An exposed protein surface crowded with charges poses a chemical problem: water already serves those charges well, and a binder must repay whatever solvation it removes. This site on an archaeal DUF3368 domain-containing protein mixes arginines, lysines and glutamates with nonpolar side chains, and its partner here is a 75-residue minibinder. All structures and binding effects described are computed, not measured.

Target sequence: MIVLDTDFFSSFFKIVRLDLILDVTGEERLVIPETVYDELKRTSFFDEILLKMAFSEDEVSEERYILVKKVDLSICDNFIDLKEITSLGKGELGCIVLAKEHGAVILISDRHARQIARDKKLKAISIPTFLLRYKRERKISVEEVKGIIKDLREKDFYAFSKEVEEELLR

Starting binder: MSELEKEIEKFLDENLDLIKDAQFDAEQNKNGSSSVASWFTEEEVEELYERRKEAFRKRFPGVDPELFDEEFERF

This is the structural model for those sequences.
């Protein structure tokens, strides 16, 4: 199971690369918690992504490849302390719940959220680590990584530092 | 803090975050099977670490390179 937070999802949607995530991971669907769905409702592109959403396992198809899963955030009280809970957004907490309940891998941009996930032995991956991993697997070429870096800068206003770019383009 | 200290902090934050992500990725899937694709090996994480430390040494030649190791342990 691959779960995306709002920022990771939005970045790959804006560069038209959500299907790349399916292709390189071999998953049939992307998963977002209901709390990420709620955050996405506020975006200018929500009507477009809604057409690609499924709200139950029965609705999942090639056309509806984004599965929205309900989450109970009160589960966090069992393994995350109150200070950590209050330091995170509800979308991030929803991702952490799904990782805990299902052993999901979280694609998540915020470093603080990833640090909390690491401390709880949950699997969390940032955009640069995602790109490095699948470049190494040869599922993403260096030329494709160059294009993704350019698109993130131009369409998502997300720039890697020079040092991170050097690693991405090795 | 000085401009140099800010540049060092920024470099460390970005490069150490990348190494820790890769290290954690390698550790999480060490003997487990996952439907998620293949992972960094421990050797590859060590190579990444050494490359980023060399980049630190070149960028900040007047700074003790052991600062990189010390900050990695804290990160």
């Amino acid at each position: 199971m691959i779960v995306l937070d709002t920022d990771f999802f939005s970045s790959f949607f804006k560069i038209v690369r959500l299907d790349l995530i399916l292709d390189v991971t071999g998953e049939e669907r992307l998963v977002i918690p209901e709390t990420v769905y709620d955050e996405l409702k506020r975006t200018s592109f929500f009507d477009e992504i809604l057409l690609k959403m499924a709200f139950s396992e029965d609705e999942v198809s090639e056309e509806r490849y984004i599965l929205v899963k309900k989450v109970d955030l009160s589960i966090c009280d069992n393994f995350i302390d109150l200070k950590e809970i209050t330091s995170l957004g509800k979308g991030e907490l929803g991702c952490i719940v799904l990782a805990k309940e299902h052993g999901a891998v979280i694609l998540i941009s915020d470093r603080h959220a990833r640090q909390i996930a690491r401390d709880k032995k949950l699997k969390a991956i940032s955009i640069p680590t995602f790109l490095l991993r699948y470049k190494r697997e040869r599922k993403i070429s260096v030329e494709e990584v160059k294009g993704i870096i350019k698109d993130l800068r131009e369409k998502d206003f997300y720039a890697f530092s020079k040092e991170v770019e050097e690693e991405l383009l090795r | 803090m000085s401009e140099l200290e800010k540049e060092i902090e920024k470099f460390l934050d970005e490069n150490l975050d990348l190494i820790k992500d890769a290290q954690f990725d390698a550790e999480q899937n060490k003997n487990g099977s996952s439907s998620v694709a293949s992972w960094f090996t421990e050797e590859e994480v060590e190579e990444l670490y050494e490359r980023r430390k060399e980049a630190f040494r070149k960028r900040f030649p007047g700074v003790d390179p052991e600062l990189f190791d010390e900050e990695f342990e804290r990160f």

Residues numbered above 100 are the target's; all others named are the binder's. Each round alters the working design, the best so far.

The first round puts glutamate in place of Trp39, a loop residue lying against Lys123, Ile125 and Arg133. On this prediction, the swap would leave binding about the same, and it is not kept. The ring's packing disappears, while the backbone at positions 38 and 39 hydrogen-bonds to Arg136, perhaps in compensation.

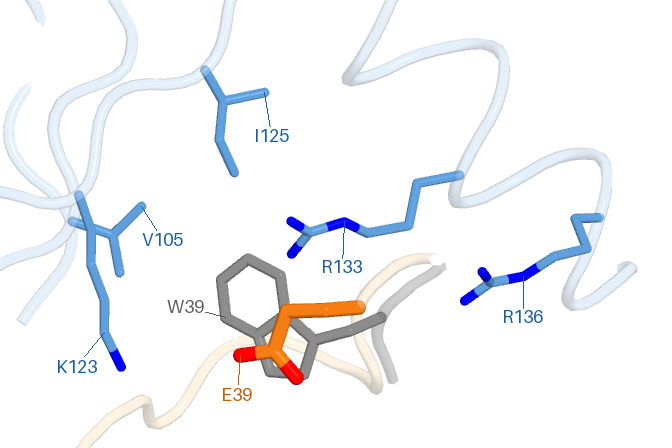
Glutamate (orange) replaces Trp39 (gray) near the target's Lys123, Ile125, Arg133 and Arg136 (blue). Only one of the repeated predictions is pictured each time, with dashes for its possible hydrogen bonds; some don't hold up in repeat predictions, and the text doesn't count them.

Next come methionine in place of Glu14, tyrosine in place of Ser38 and tryptophan in place of Phe75. Glu14 hydrogen-bonds to Ser161, Ser38 to Arg133 and Glu137, and Phe75 touches Arg111. Carrying these swaps, the binder forms a weaker predicted interaction than the working design. No reliable arrangement emerges to explain why.

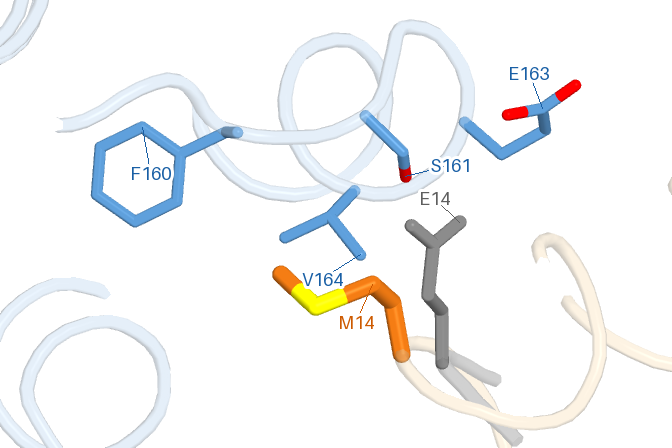
Methionine replaces Glu14 near Ser161 and Glu163.

Round three tries asparagine in place of Arg52, which reaches from the second helix to pair with Glu167 and hydrogen-bond to the Glu163 backbone. Provided asparagine is present, the binder's hold is predicted to tighten, and this becomes the working design. Asn52 only grazes those glutamates, and Arg59 loses its salt bridge to Glu163. Asn15, however, now meets Glu163 and takes over from Glu14 in bonding to Ser161, so the shorter side chain may let the first helix settle better.

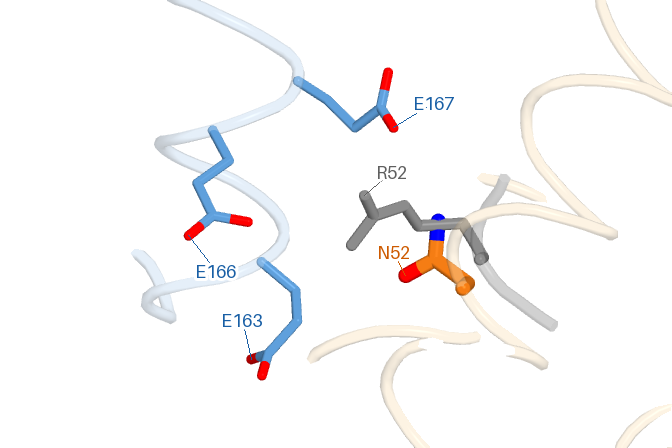
Asparagine replaces Arg52 near Glu163 and Glu167.

Round four sets arginine in place of Leu48, which rests on Glu167, and lysine in place of the lightly engaged Asn52. As modelled, the pair would make binding far weaker. The binder cannot be placed with confidence, but positive charge near the target's glutamates appears to be no guarantee of attraction.

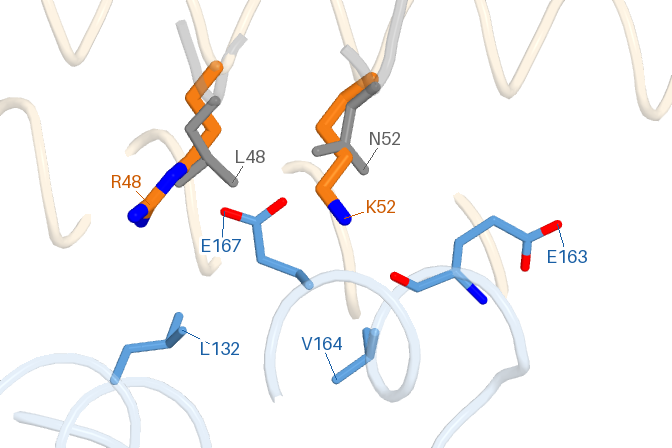
Arginine and lysine replace Leu48 and Asn52 near Leu132, Glu163 and Glu167.

Threonine in place of Leu18 follows, with isoleucine in place of Ser38. Leu18, on the first helix, nestles among Pro128, Thr129, Leu132 and Val164, while Ser38 now only skims the target. So altered, the binder forms a far weaker computed interaction. Thr18 retains only Thr129, and Ile38 brushes Arg133. Lost nonpolar packing is the likeliest cause, though neither swap is tested alone.

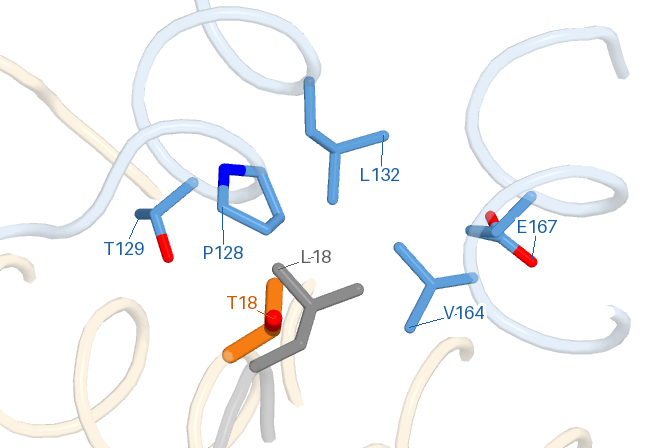
Threonine replaces Leu18 among Pro128, Thr129, Leu132 and Val164.

Round six puts glutamate in place of Asp21 and histidine in place of Phe24, both on the first helix. Asp21 pairs with Arg114 and Arg118 and hydrogen-bonds to Ser126 and Thr129; Phe24 covers Arg118, Lys121 and Leu122. With both swaps present, the hold is expected to tighten, and both are carried forward. Glu21 keeps the aspartate's partners, adding packing and a bond to the Ser126 backbone, while His24 leans only on Arg118. Glutamate's extra methylene plausibly improves its reach, but histidine may also contribute.

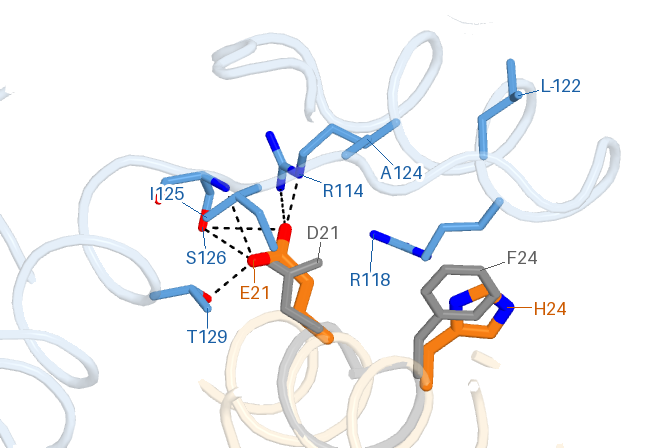
Glutamate and histidine replace Asp21 and Phe24 near Arg114, Arg118, Ser126 and Thr129.

Round seven combines threonine in place of Val36, arginine in place of Asn52 and glutamine in place of Phe75. Of the old residues, only Phe75 has a firm contact, with Arg111. By this calculation, the swaps would make binding much weaker. Thr36 stays free, Gln75 scarcely reaches Arg111, and Arg52 pairs with Glu166 and Glu167. Asn15 loses its hydrogen bonds, which fits the suggestion from round three that arginine here unsettles the first helix.

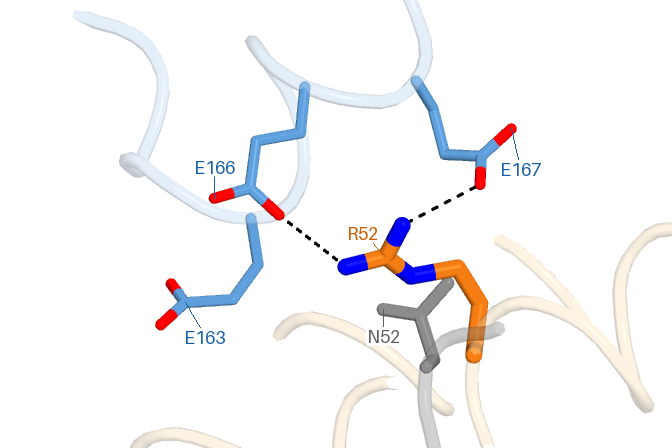
Arginine replaces Asn52 near Glu163, Glu166 and Glu167.

The first helix next receives histidine in place of Phe11, methionine in place of Asp13 and tryptophan in place of Glu14. The originals contact Glu163, Arg111 and Ser161, respectively. This binder's modelled interaction is far weaker than the working design's. His11 still meets Glu163, and Trp14 spreads from Tyr158 to Ser161 and onto Val164. But the salt bridge and backbone bond to Arg111 vanish, and Asn15 leaves Glu163, losses that may outweigh the added surface.

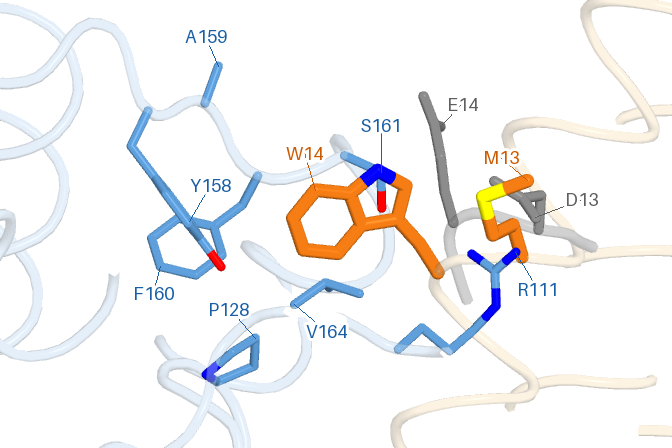
Methionine and tryptophan replace Asp13 and Glu14 near Arg111, Tyr158, Phe160 and Ser161.

Round nine tests lysine in place of Leu4, a first-helix residue with no lasting target contact. With lysine present, the predicted hold stays about level, and the working design stands. Lys4 is equally uninvolved, which probably explains the indifference.

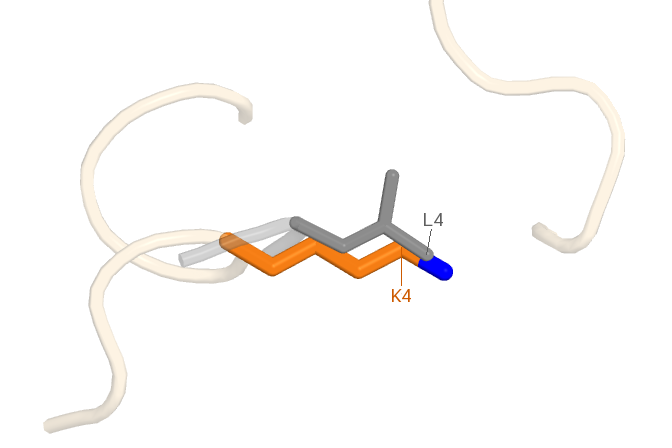
Lysine replaces Leu4, with no target residue close enough to draw.

Round ten pairs alanine in place of Glu14, which lies against Ser161, with lysine in place of Arg74, off the interface on the third helix. On this prediction, binding would hardly differ, and neither swap is kept. Ala14 brushes Ser161 and Val164, and Lys74 finds no partner, suggesting that the Glu14 side chain contributes little.

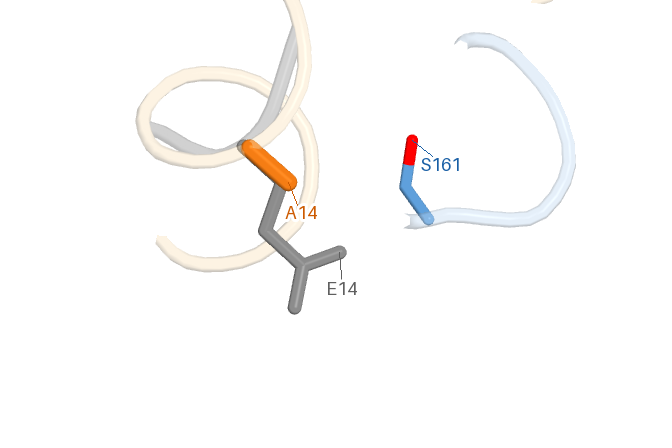
Alanine replaces Glu14 beside Ser161.

Then come serine in place of Asn15, alanine in place of Lys30 and glutamine in place of Phe75. Asn15 hydrogen-bonds to Ser161 and Glu163, Lys30 has no steady partner, and Phe75 rests on Arg111. Carrying these, the binder forms a much weaker predicted interaction. Its position is uncertain; serine may be too short for asparagine's bonds, although Gln75 also figured in round seven.

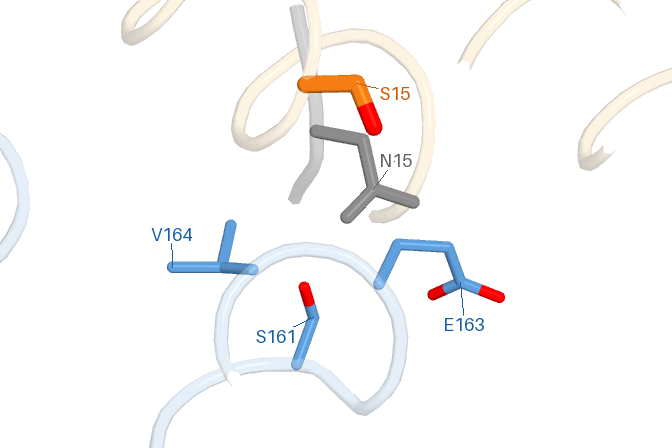
Serine replaces Asn15 near Ser161, Glu163 and Val164.

Round twelve puts proline in place of Asp13, which engages Arg111 through both side chain and backbone. Provided proline is there, the hold is predicted to loosen sharply. Pro13 hardly meets Arg111, Asn15 leaves Glu163, and Glu21 parts from Arg118. Proline has neither a charge nor an amide hydrogen, so both the lost ion pair and a distorted helix may matter.

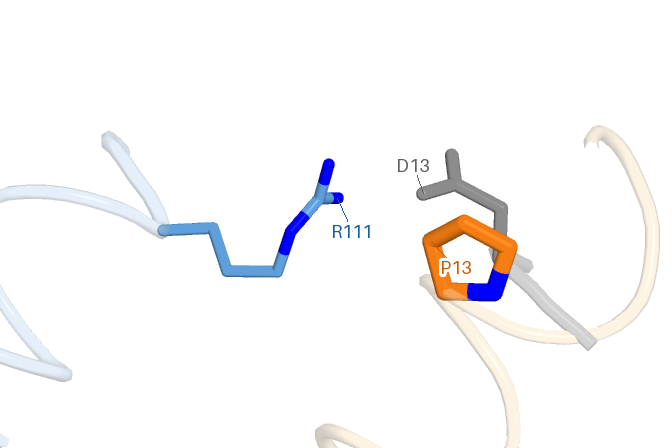
Proline replaces Asp13 beside Arg111.

Round thirteen brings tyrosine in place of Phe11, which touches Glu163, and leucine in place of Glu44, the second helix's salt-bridge partner for Arg136. As computed, these swaps would weaken binding greatly. No dependable geometry results. Leucine cannot form the salt bridge, but its effect is inseparable from tyrosine's.

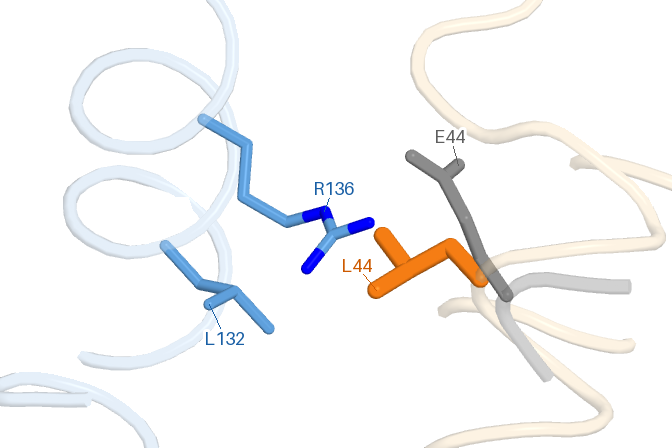
Leucine replaces Glu44 near Leu132 and Arg136.

Round fourteen sets leucine in place of each of Ile8, Ala22 and Gln28, first-helix residues without steady contacts in the working design. With these leucines, the binder forms a stronger predicted interaction, and all are carried forward. Leu22 reaches Thr129, Leu28 and Trp39 lie against Lys123, and Leu8 stays off the target. Covering threonine's methyl group and lysine's hydrocarbon stem may explain the gain, even though Leu18 leaves Leu132 and Glu21 gives up its bridge to Arg118.

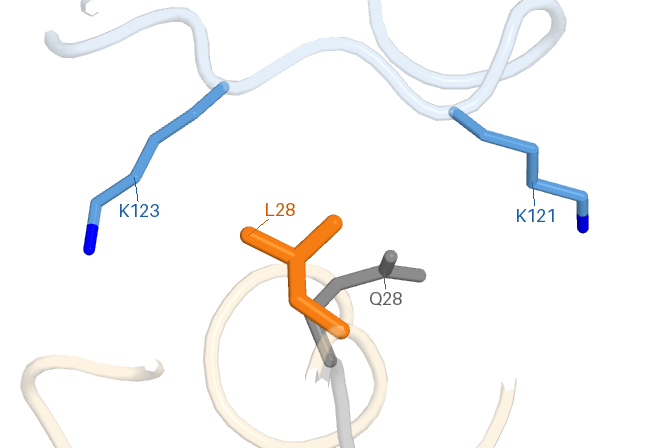
Leucine replaces Gln28 near Lys121 and Lys123.

Next is lysine in place of Arg51, a second-helix residue that pairs with Glu167 and lies against Arg170 despite their like charges. Given this swap, the modelled hold loosens greatly. Lys51 keeps the salt bridge and the nearby like charge but loses the packing, while His24's bond to Arg118 and Glu44's packing against Arg136 also lapse. Flat guanidinium groups can stack together, which lysine's ammonium group probably cannot imitate.

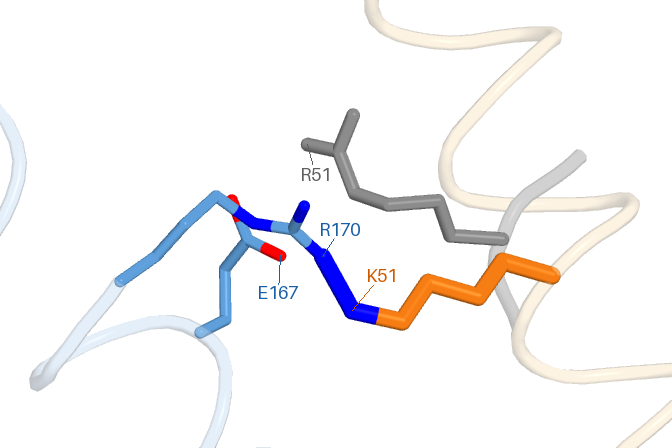
Lysine replaces Arg51 near Glu167 and Arg170.

Round sixteen introduces tryptophan in place of Asp13, lysine in place of Asp25 and glutamate in place of Ala37. Asp13 pairs with Arg111, while Asp25 and the loop backbone at Ala37 engage Lys123. On this prediction, binding would be far weaker. Trp13 merely rests on Arg111, Lys25 bonds to the Ala124 backbone, Glu37 grazes Arg133, and Leu22 and Leu28 lose their packing. Giving up salt bridges to this basic surface is a plausible cause.

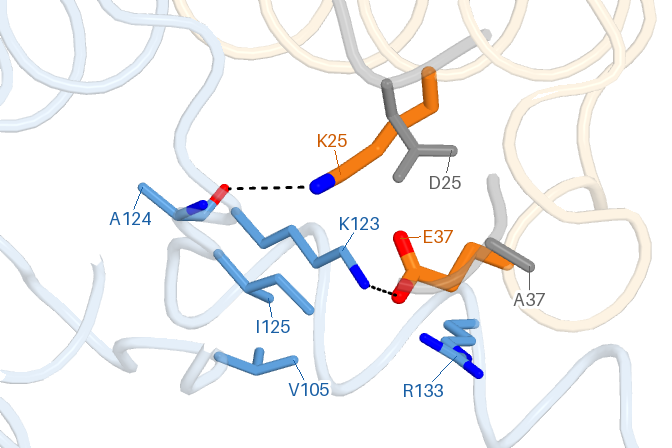
Lysine and glutamate replace Asp25 and Ala37 near Lys123, Ala124 and Arg133.

Round seventeen puts aspartate in place of Leu28, glutamate in place of Phe40 and glutamine in place of Arg51. Leu28 touches Lys123, the loop's Phe40 covers Thr129, Leu132 and Arg133, and Arg51 meets Glu167 and Arg170. Carrying these swaps, the binder forms a far weaker computed interaction. Its placement is unresolved, so the cost of putting acids at packing positions remains an inference.

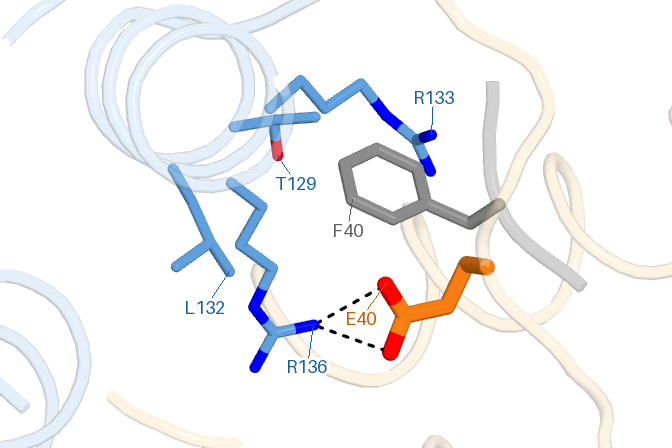
Glutamate replaces Phe40 near Thr129, Leu132 and Arg133.

The best design overall comes from round fourteen and carries Leu8, Glu21, Leu22, His24, Leu28 and Asn52. Its interface is confidently modelled, and its predicted binding is far better than at the start.

Final binder: MSELEKELEKFLDENLDLIKELQHDAELNKNGSSSVASWFTEEEVEELYERNKEAFRKRFPGVDPELFDEEFERF

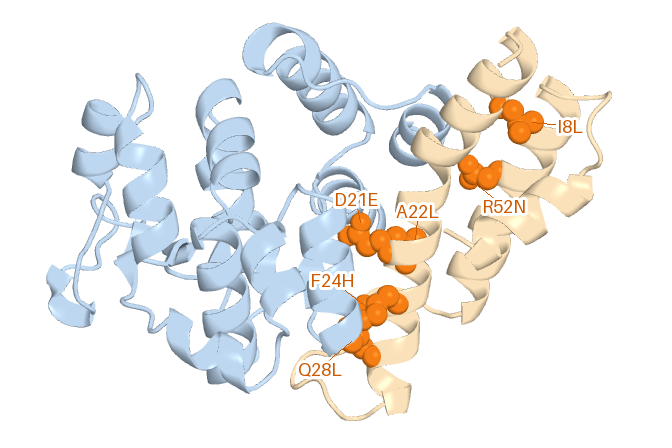
The final complex shows the target in pale blue, the binder in pale orange and the changed side chains as orange spheres.

The predictions favor a first helix that offers acids to the target's basic residues: Asp13 to Arg111, Asp17 to Arg114 and Arg118, Glu21 to Arg114, and Asp25 to Lys123. They favor hydrogen bonds from Asn15 to Ser161 and Glu163, with nonpolar packing from leucines at 18, 22 and 28 and phenylalanines at 40 and 75. On the second helix they favor Glu44 facing Arg136, arginine specifically at 51, and short, neutral asparagine at 52. Many of these preferences rest on modelled contacts or grouped swaps, and positions 4, 14, 39 and 74 appear to tolerate some change. The changes to avoid, by these predictions, are removing the acid at 13, shrinking Leu18, charging the packing positions 28, 40 and 48, and putting a long basic side chain at 52.